User: The target is an RNA-binding protein from Bacteroidota: MKSKIRKFEPQSVSKVLDEIIQSKALNNGITNARINELWFKLMGNNIFNYTEKISLKGKTLFVSLNNAALREELNYGKERIKKMINDQLGKETIGKVVLC

The starting nanobody, numbered sequentially along its chain, is: QVQLVESGGGLVQAGGSLRLSCAASGFTLSFSIVHWYRQAPGKEREWVAAISPSGALTHYADSVKGRFTISRDNAKNTVYLQMNSLKPEDTAVYYCNVITLRLSDPDYNYWGQGTQVTVSA

In silico complex, binder last:
């Protein structure tokens, strides 16, 4: 494998693309980490070791819970959960909460 | 007007029991997750126990499991912490924390003022 031609310029298209990719990845990581922090802060990170995963995909927040009874109890409060997190983020980041 | 009032603290000898109450007015606890926290002088606030809105799910810190029982009476709008087999290291101010899931409530996070528990040797 492979010879490949390596030309590197200080302000090349490759550098600009890398900066864009890095910036998007950092922003997504910061947002996901912030939402994860908010979930446990608002709901109590010790209250039920049932939260497996929290992820934001588009405007839909997915919270994976490994307890069916907890999912049922929290289902009543999905709109409050959405409002709590959006208020702390300062904008309408989340459009929908799915407990799965 | 929203209030959370803890009560039931006091001085008790090691091995004794106390029951703490956290009574809410101005909002309904039945739509809330309720926690008990405690803070001893010079230490960080420590989580103790939690109860789900219906009371069907409870969870405890390892340091109190088997000795403390959290319960709720939604008709009386009150949460309890029954503390048995008390030890001097249980000495702290105990705080009730309410996380409401009800959208019509003006806030989602309420704290009481705390009640002192002192366990003497």

Expert: All structures and binding outcomes here are computed predictions, not measurements.

User: What does I33V+L57Y+L101P+D107Y do to the nanobody?

Expert: The calculation strongly disfavors it, so the starting design stays as the reference. Binder I33, L57 and L101 originally rest against target I47, A69/L70 and L74, respectively, while D107 grazes R80. Disturbing hydrophobic contacts in every CDR at once may be too much, but no reliable pose emerges to show this.

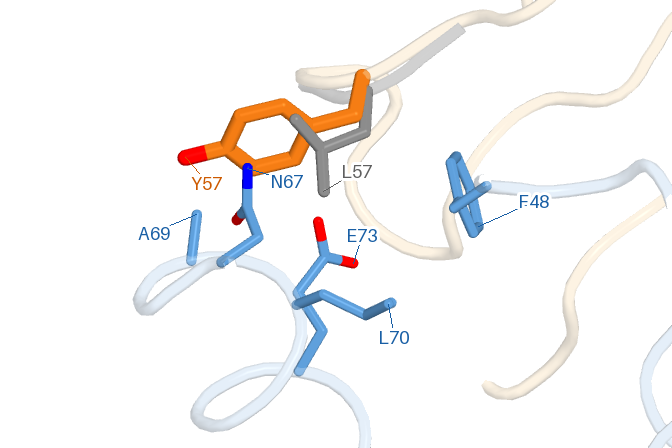
L57Y laid onto the earlier pose near target A69 and L70, with the old side chain gray, the new one orange and target residues blue. The close-ups each come from a single predicted structure, whose polar contacts are dashed; the discussion ignores those that don't recur across predictions.

User: And I33F+T100S?

Expert: This pair is favored and becomes the reference. In CDR1, F33 trades target I47 for M43, F48, L70 and L74, while position 100 stays peripheral. A larger ring plausibly fills this hydrophobic patch better, although the replacements are not separated and binder H35 and L103 lose hydrogen bonds.

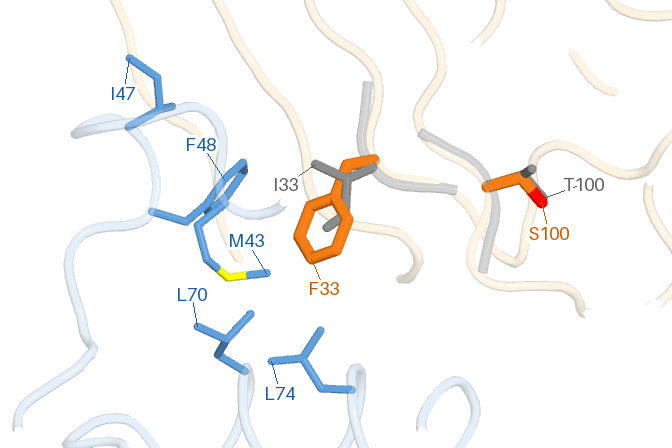
I33F+T100S, with target M43, F48, L70 and L74.

User: What about F31L+S54R+S100D+D105G?

Expert: It is heavily disfavored, with no dependable pose. In the reference, binder F31 lies against target Y76, S54 hydrogen-bonds to E73, S100 brushes R80, and the D105 backbone bonds to R80. Arginine might seem a natural partner for E73 yet be too long here, though any of the replacements could be responsible.

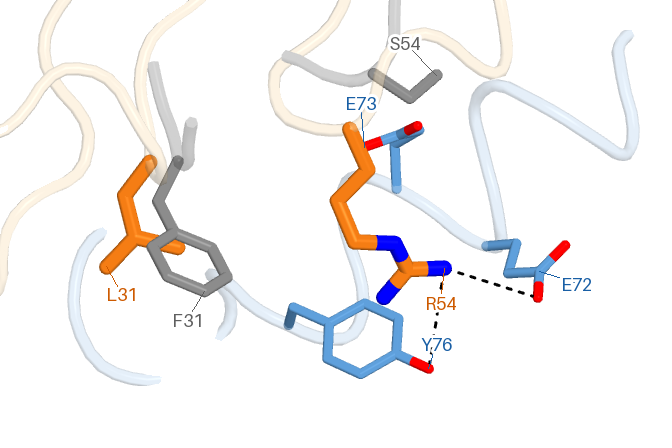
S54R and F31L, with target E72, E73 and Y76.

User: How does F33Y+I51A+L57V+S100A fare?

Expert: The calculation disfavors it by a wide margin. Binder Y33 hydrogen-bonds to target N46 but leaves F48 and L74. V57 stays near L70, A51 loses a faint contact, and A100 remains marginal. The pose shifts, separating binder F31 from target Y76, so the new hydrogen bonds may come at the expense of packing.

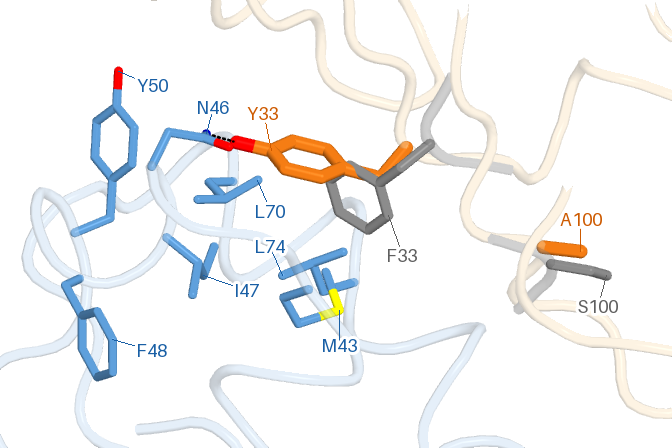
F33Y and S100A, with target M43, N46, L70 and L74.

User: What happens with F31I+D107Q?

Expert: It is disfavored. Binder I31 still meets target Y76, and Q107 retains the backbone bond to R80, but the pose moves and binder F33 loses target F48. Removing a ring beside Y76 or a negative charge near R80 could matter; the contacts do not settle which.

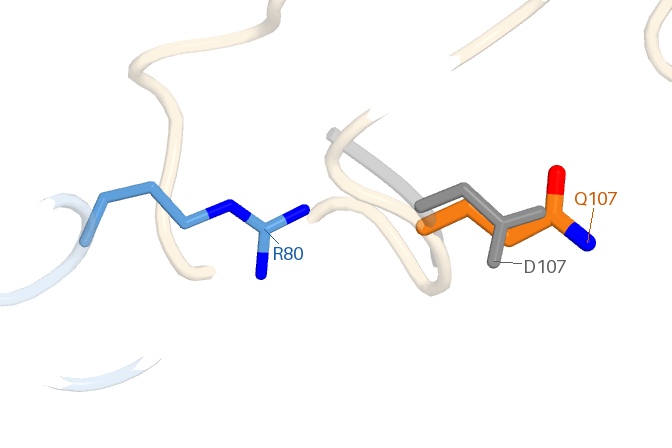
D107Q, with target R80.

User: And F33Y+L103I?

Expert: This round is strongly disfavored and yields no trustworthy pose. Binder F33 had been nestled among nonpolar target side chains, with L103 of CDR3 along E79, R80 and K83. Tyrosine's hydroxyl may be costly to bury, though its effect is not isolated.

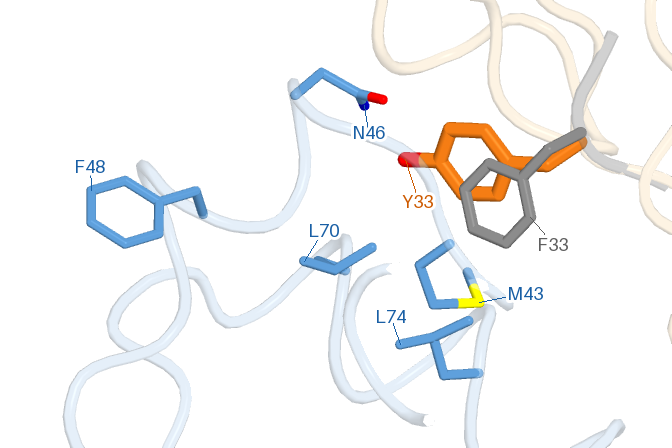
F33Y, with target M43, F48, L70 and L74.

User: What does F31L+S52W do?

Expert: The calculation sharply disfavors it. Binder L31 keeps target Y76, but in CDR2, W52 gives up serine's hydrogen bond to target E73 and lies against I47, Y50 and L70. The pose shifts, suggesting that the bulky ring does not fit the serine's place.

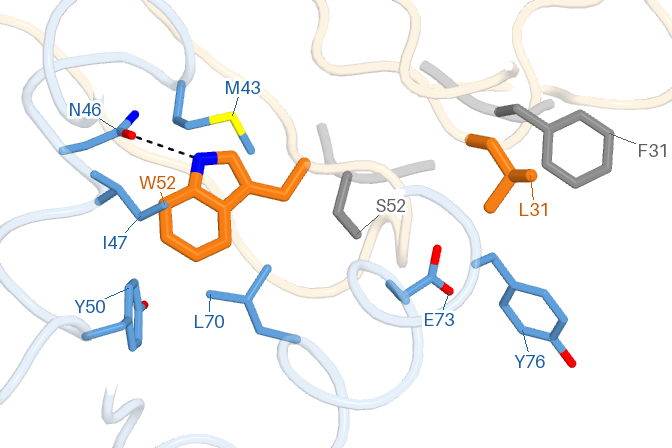
S52W+F31L, with target I47, Y50, L70, E73 and Y76.

User: How about F31Y+A50E+I99M+R102S?

Expert: The set is favored and carried forward as the reference. Binder Y31 preserves the aromatic contact with target Y76, and E50 hydrogen-bonds to N46, where alanine had touched F48. M99 goes from grazing L42 to packing against M43, and the S102 backbone bonds to R80, which arginine only skimmed. Binder F33 also exchanges target F48 for I47. Any of these could contribute.

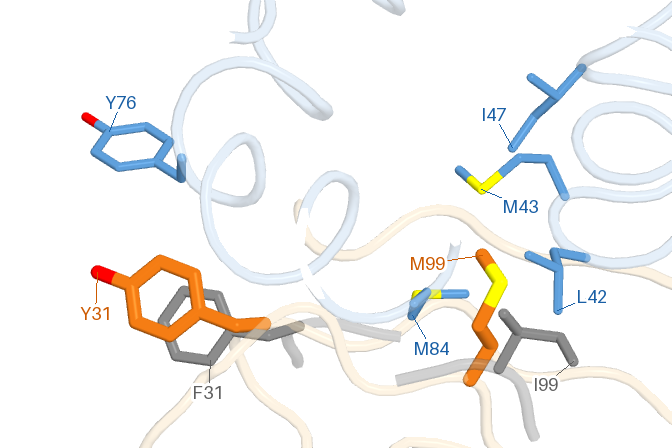
I99M and F31Y, with target L42, M43 and Y76.

User: And L57V+L103Y?

Expert: These replacements are heavily disfavored. Binder Y103 stays alongside target E79 and bonds to R80 through its backbone, and CDR3 gains hydrogen bonds elsewhere. However, the shorter V57 only skims target A69 and L70, where leucine sat snugly. That lost packing may outweigh the polar gains.

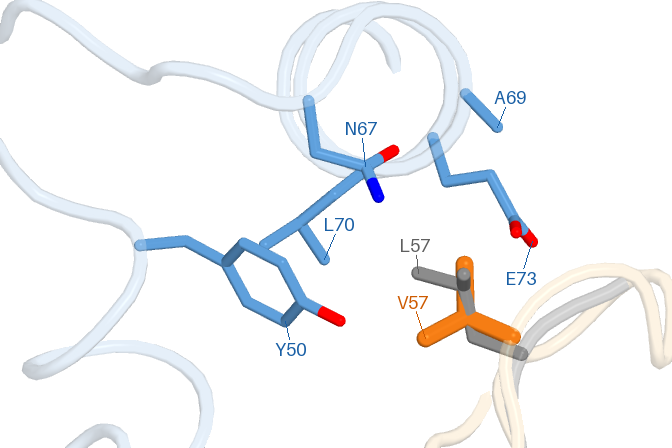
L57V, with target Y50, N67, A69 and L70.

User: What comes of Y31S+F33P+L103P+D105S?

Expert: The calculation strongly disfavors it and finds no convincing pose. It removes the binder rings facing target Y76 and I47/L70/L74, and alters the CDR3 residues holding R80. Prolines also restrict the backbone and lack an amide hydrogen, so both packing and loop shape may suffer.

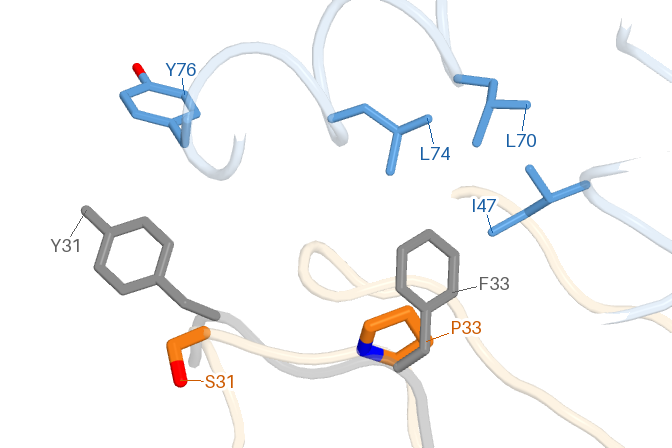
F33P and Y31S laid onto the earlier pose, with target I47, L70, L74 and Y76.

User: What about L57P alone?

Expert: Even alone, it is greatly disfavored. Proline loses leucine's hold on target A69 and L70, and binder S54 loses its backbone bond to target E73. Position 57 therefore appears to support both local packing and the shape of CDR2.

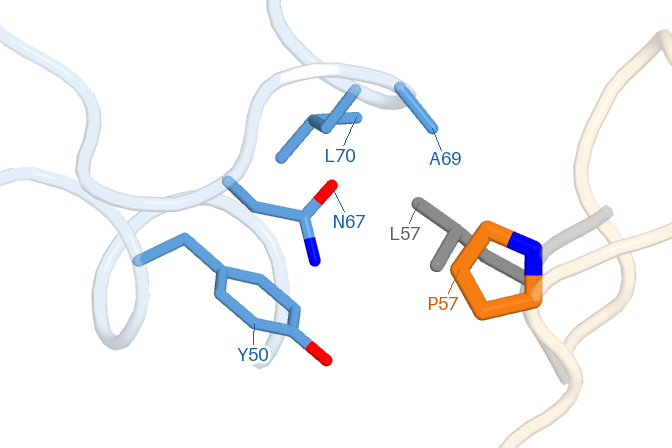
L57P, with target A69 and L70.

User: And H35R?

Expert: The calculation favors it, making this the reference. Binder H35, in CDR1, had no consistent target contact in the previous reference, whereas R35 hydrogen-bonds to the backbone of target M43. The longer donor probably reaches the carbonyl more easily, restoring a link present in the starting design.

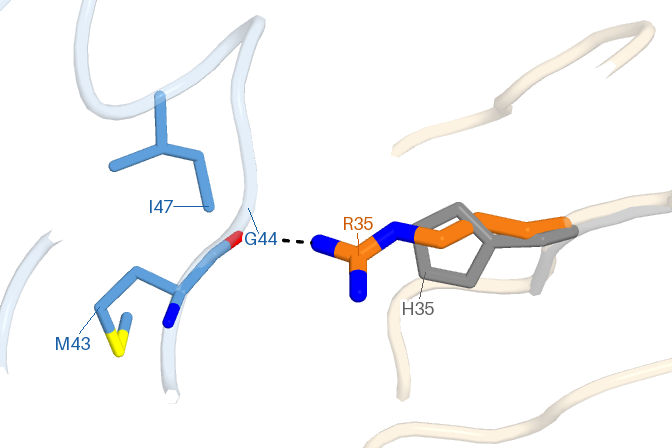
H35R, with target M43, G44 and I47.

User: How does S102R+L103I compare?

Expert: It is about level, so the reference stands. Binder R102 keeps the backbone bond to target R80, which needs no particular side chain. I103 retains E79 and R80, adding K83 and a backbone bond to R80 without evident benefit. This tolerance hints that tyrosine was the problem in F33Y+L103I, although the background differs.

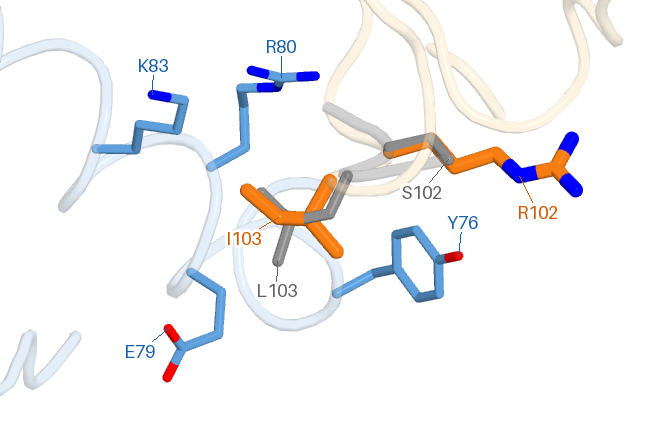
S102R+L103I, with target E79, R80 and K83.

User: What does L57F+M99D+S100K+L101F give?

Expert: A variant strongly disfavored by the calculation. Binder F57 leaves target A69 for Y50 and N67, and D99 loses M43. K100 reaches L42, while F101 exchanges G77 for M43. The pose shifts, costing contacts at binder Y31, E50 and S102. Extra bulk and a charge facing a nonpolar patch are both plausible causes.

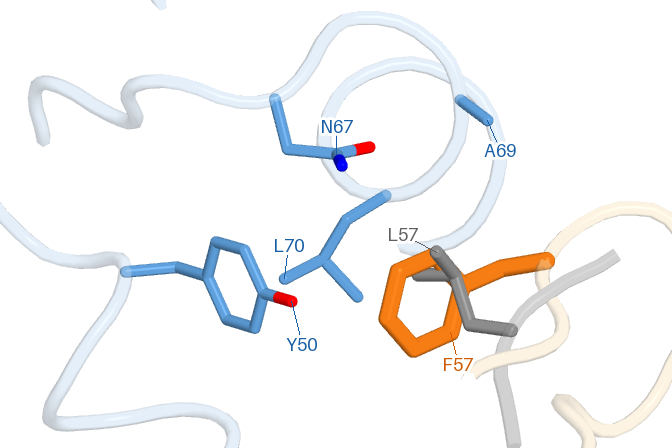
L57F, with target Y50, N67, A69 and L70.

User: And F33L+A56P?

Expert: The pair is disfavored by a large margin. Binder L33 keeps target I47 but no longer reaches L70 or L74, and binder L101 loses L74 and G77. Position 56 grazes target E73 either way. Leucine seems too small to hold this cluster together, though proline could also distort CDR2.

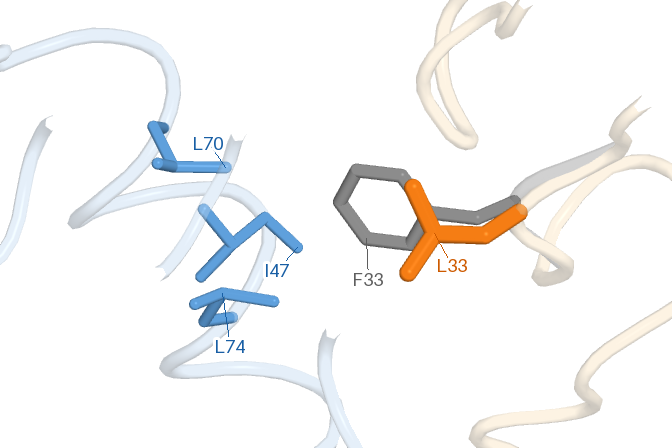
F33L, with target I47, L70 and L74.

User: What happens on reverting with E50A?

Expert: The reversion is strongly disfavored. Alanine scarcely reaches target N46, losing glutamate's hydrogen bond and packing, and binder Y108 loses target L42. This isolates E50 as important in the current design, probably because its carboxylate accepts a hydrogen bond from the asparagine amide.

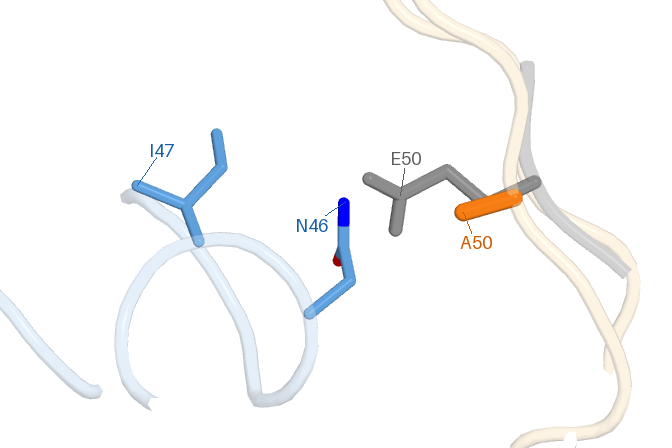
E50A, with target N46 and I47.

User: And S52K+Y108L?

Expert: The calculation heavily disfavors it, leaving no credible pose. Binder S52 had hydrogen-bonded to target E73, and Y108 of CDR3 had covered L42, R80 and M84. Lysine may be too long despite its complementary charge, and leucine lacks the broad ring; their effects cannot be separated.

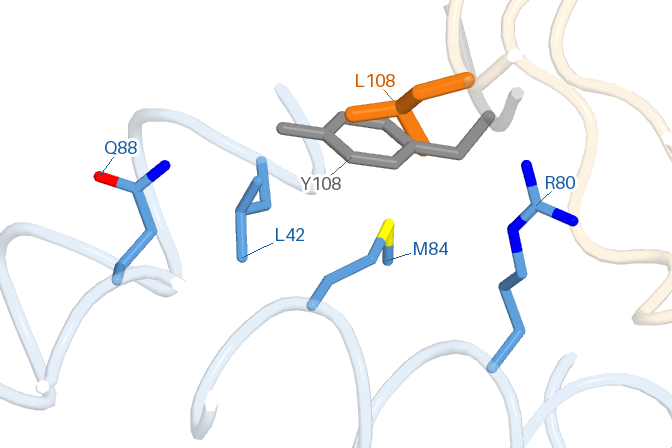
Y108L, with target L42, R80, M84 and Q88.

User: Which design is best overall?

Expert: The reference reached with H35R, which the calculation favors far above the start and models with a confident interface. It carries F31Y+I33F+H35R+A50E+I99M+T100S+R102S: QVQLVESGGGLVQAGGSLRLSCAASGFTLSYSFVRWYRQAPGKEREWVAEISPSGALTHYADSVKGRFTISRDNAKNTVYLQMNSLKPEDTAVYYCNVMSLSLSDPDYNYWGQGTQVTVSA

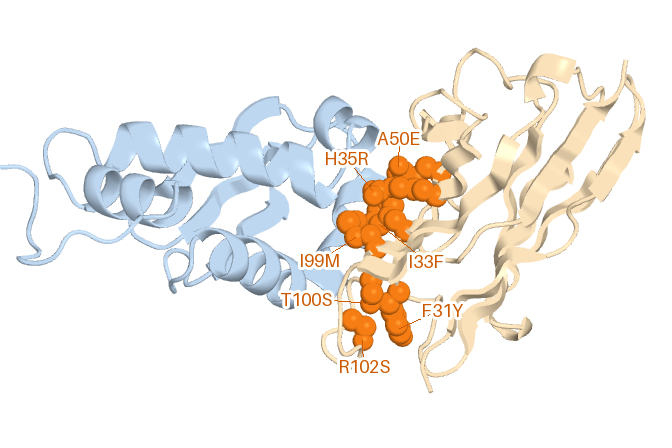
The final complex, with the target pale blue, the binder pale orange and side chains differing from the start as orange spheres.

User: What does this target want from a binder?

Expert: The predictions favor nonpolar side chains fitted closely to its helices: binder F33 on target I47, L70 and L74, L57 on A69 and L70, M99 on M43, and L101 on L74 and G77. Aromatic binder residues at 31 and 108 cover target Y76 and L42/R80/M84, respectively.

Around this packing, they favor hydrogen bonds of the right reach: binder R35 to the target M43 backbone, E50 to N46, and small serines at 52 and 54 to E73. CDR3 holds target R80 through backbone bonds at 102 and 105, with some side-chain freedom at 102 and 103.

The calculation argues against proline at binder 57 and alanine at 50, each tested alone. Evidence from combined replacements also discourages tyrosine or smaller residues at 33, other sizes at 57, bulk at 52 or 54, and charge at 99. Added contacts bring no predicted gain in the rounds where existing packing gives way and the pose shifts.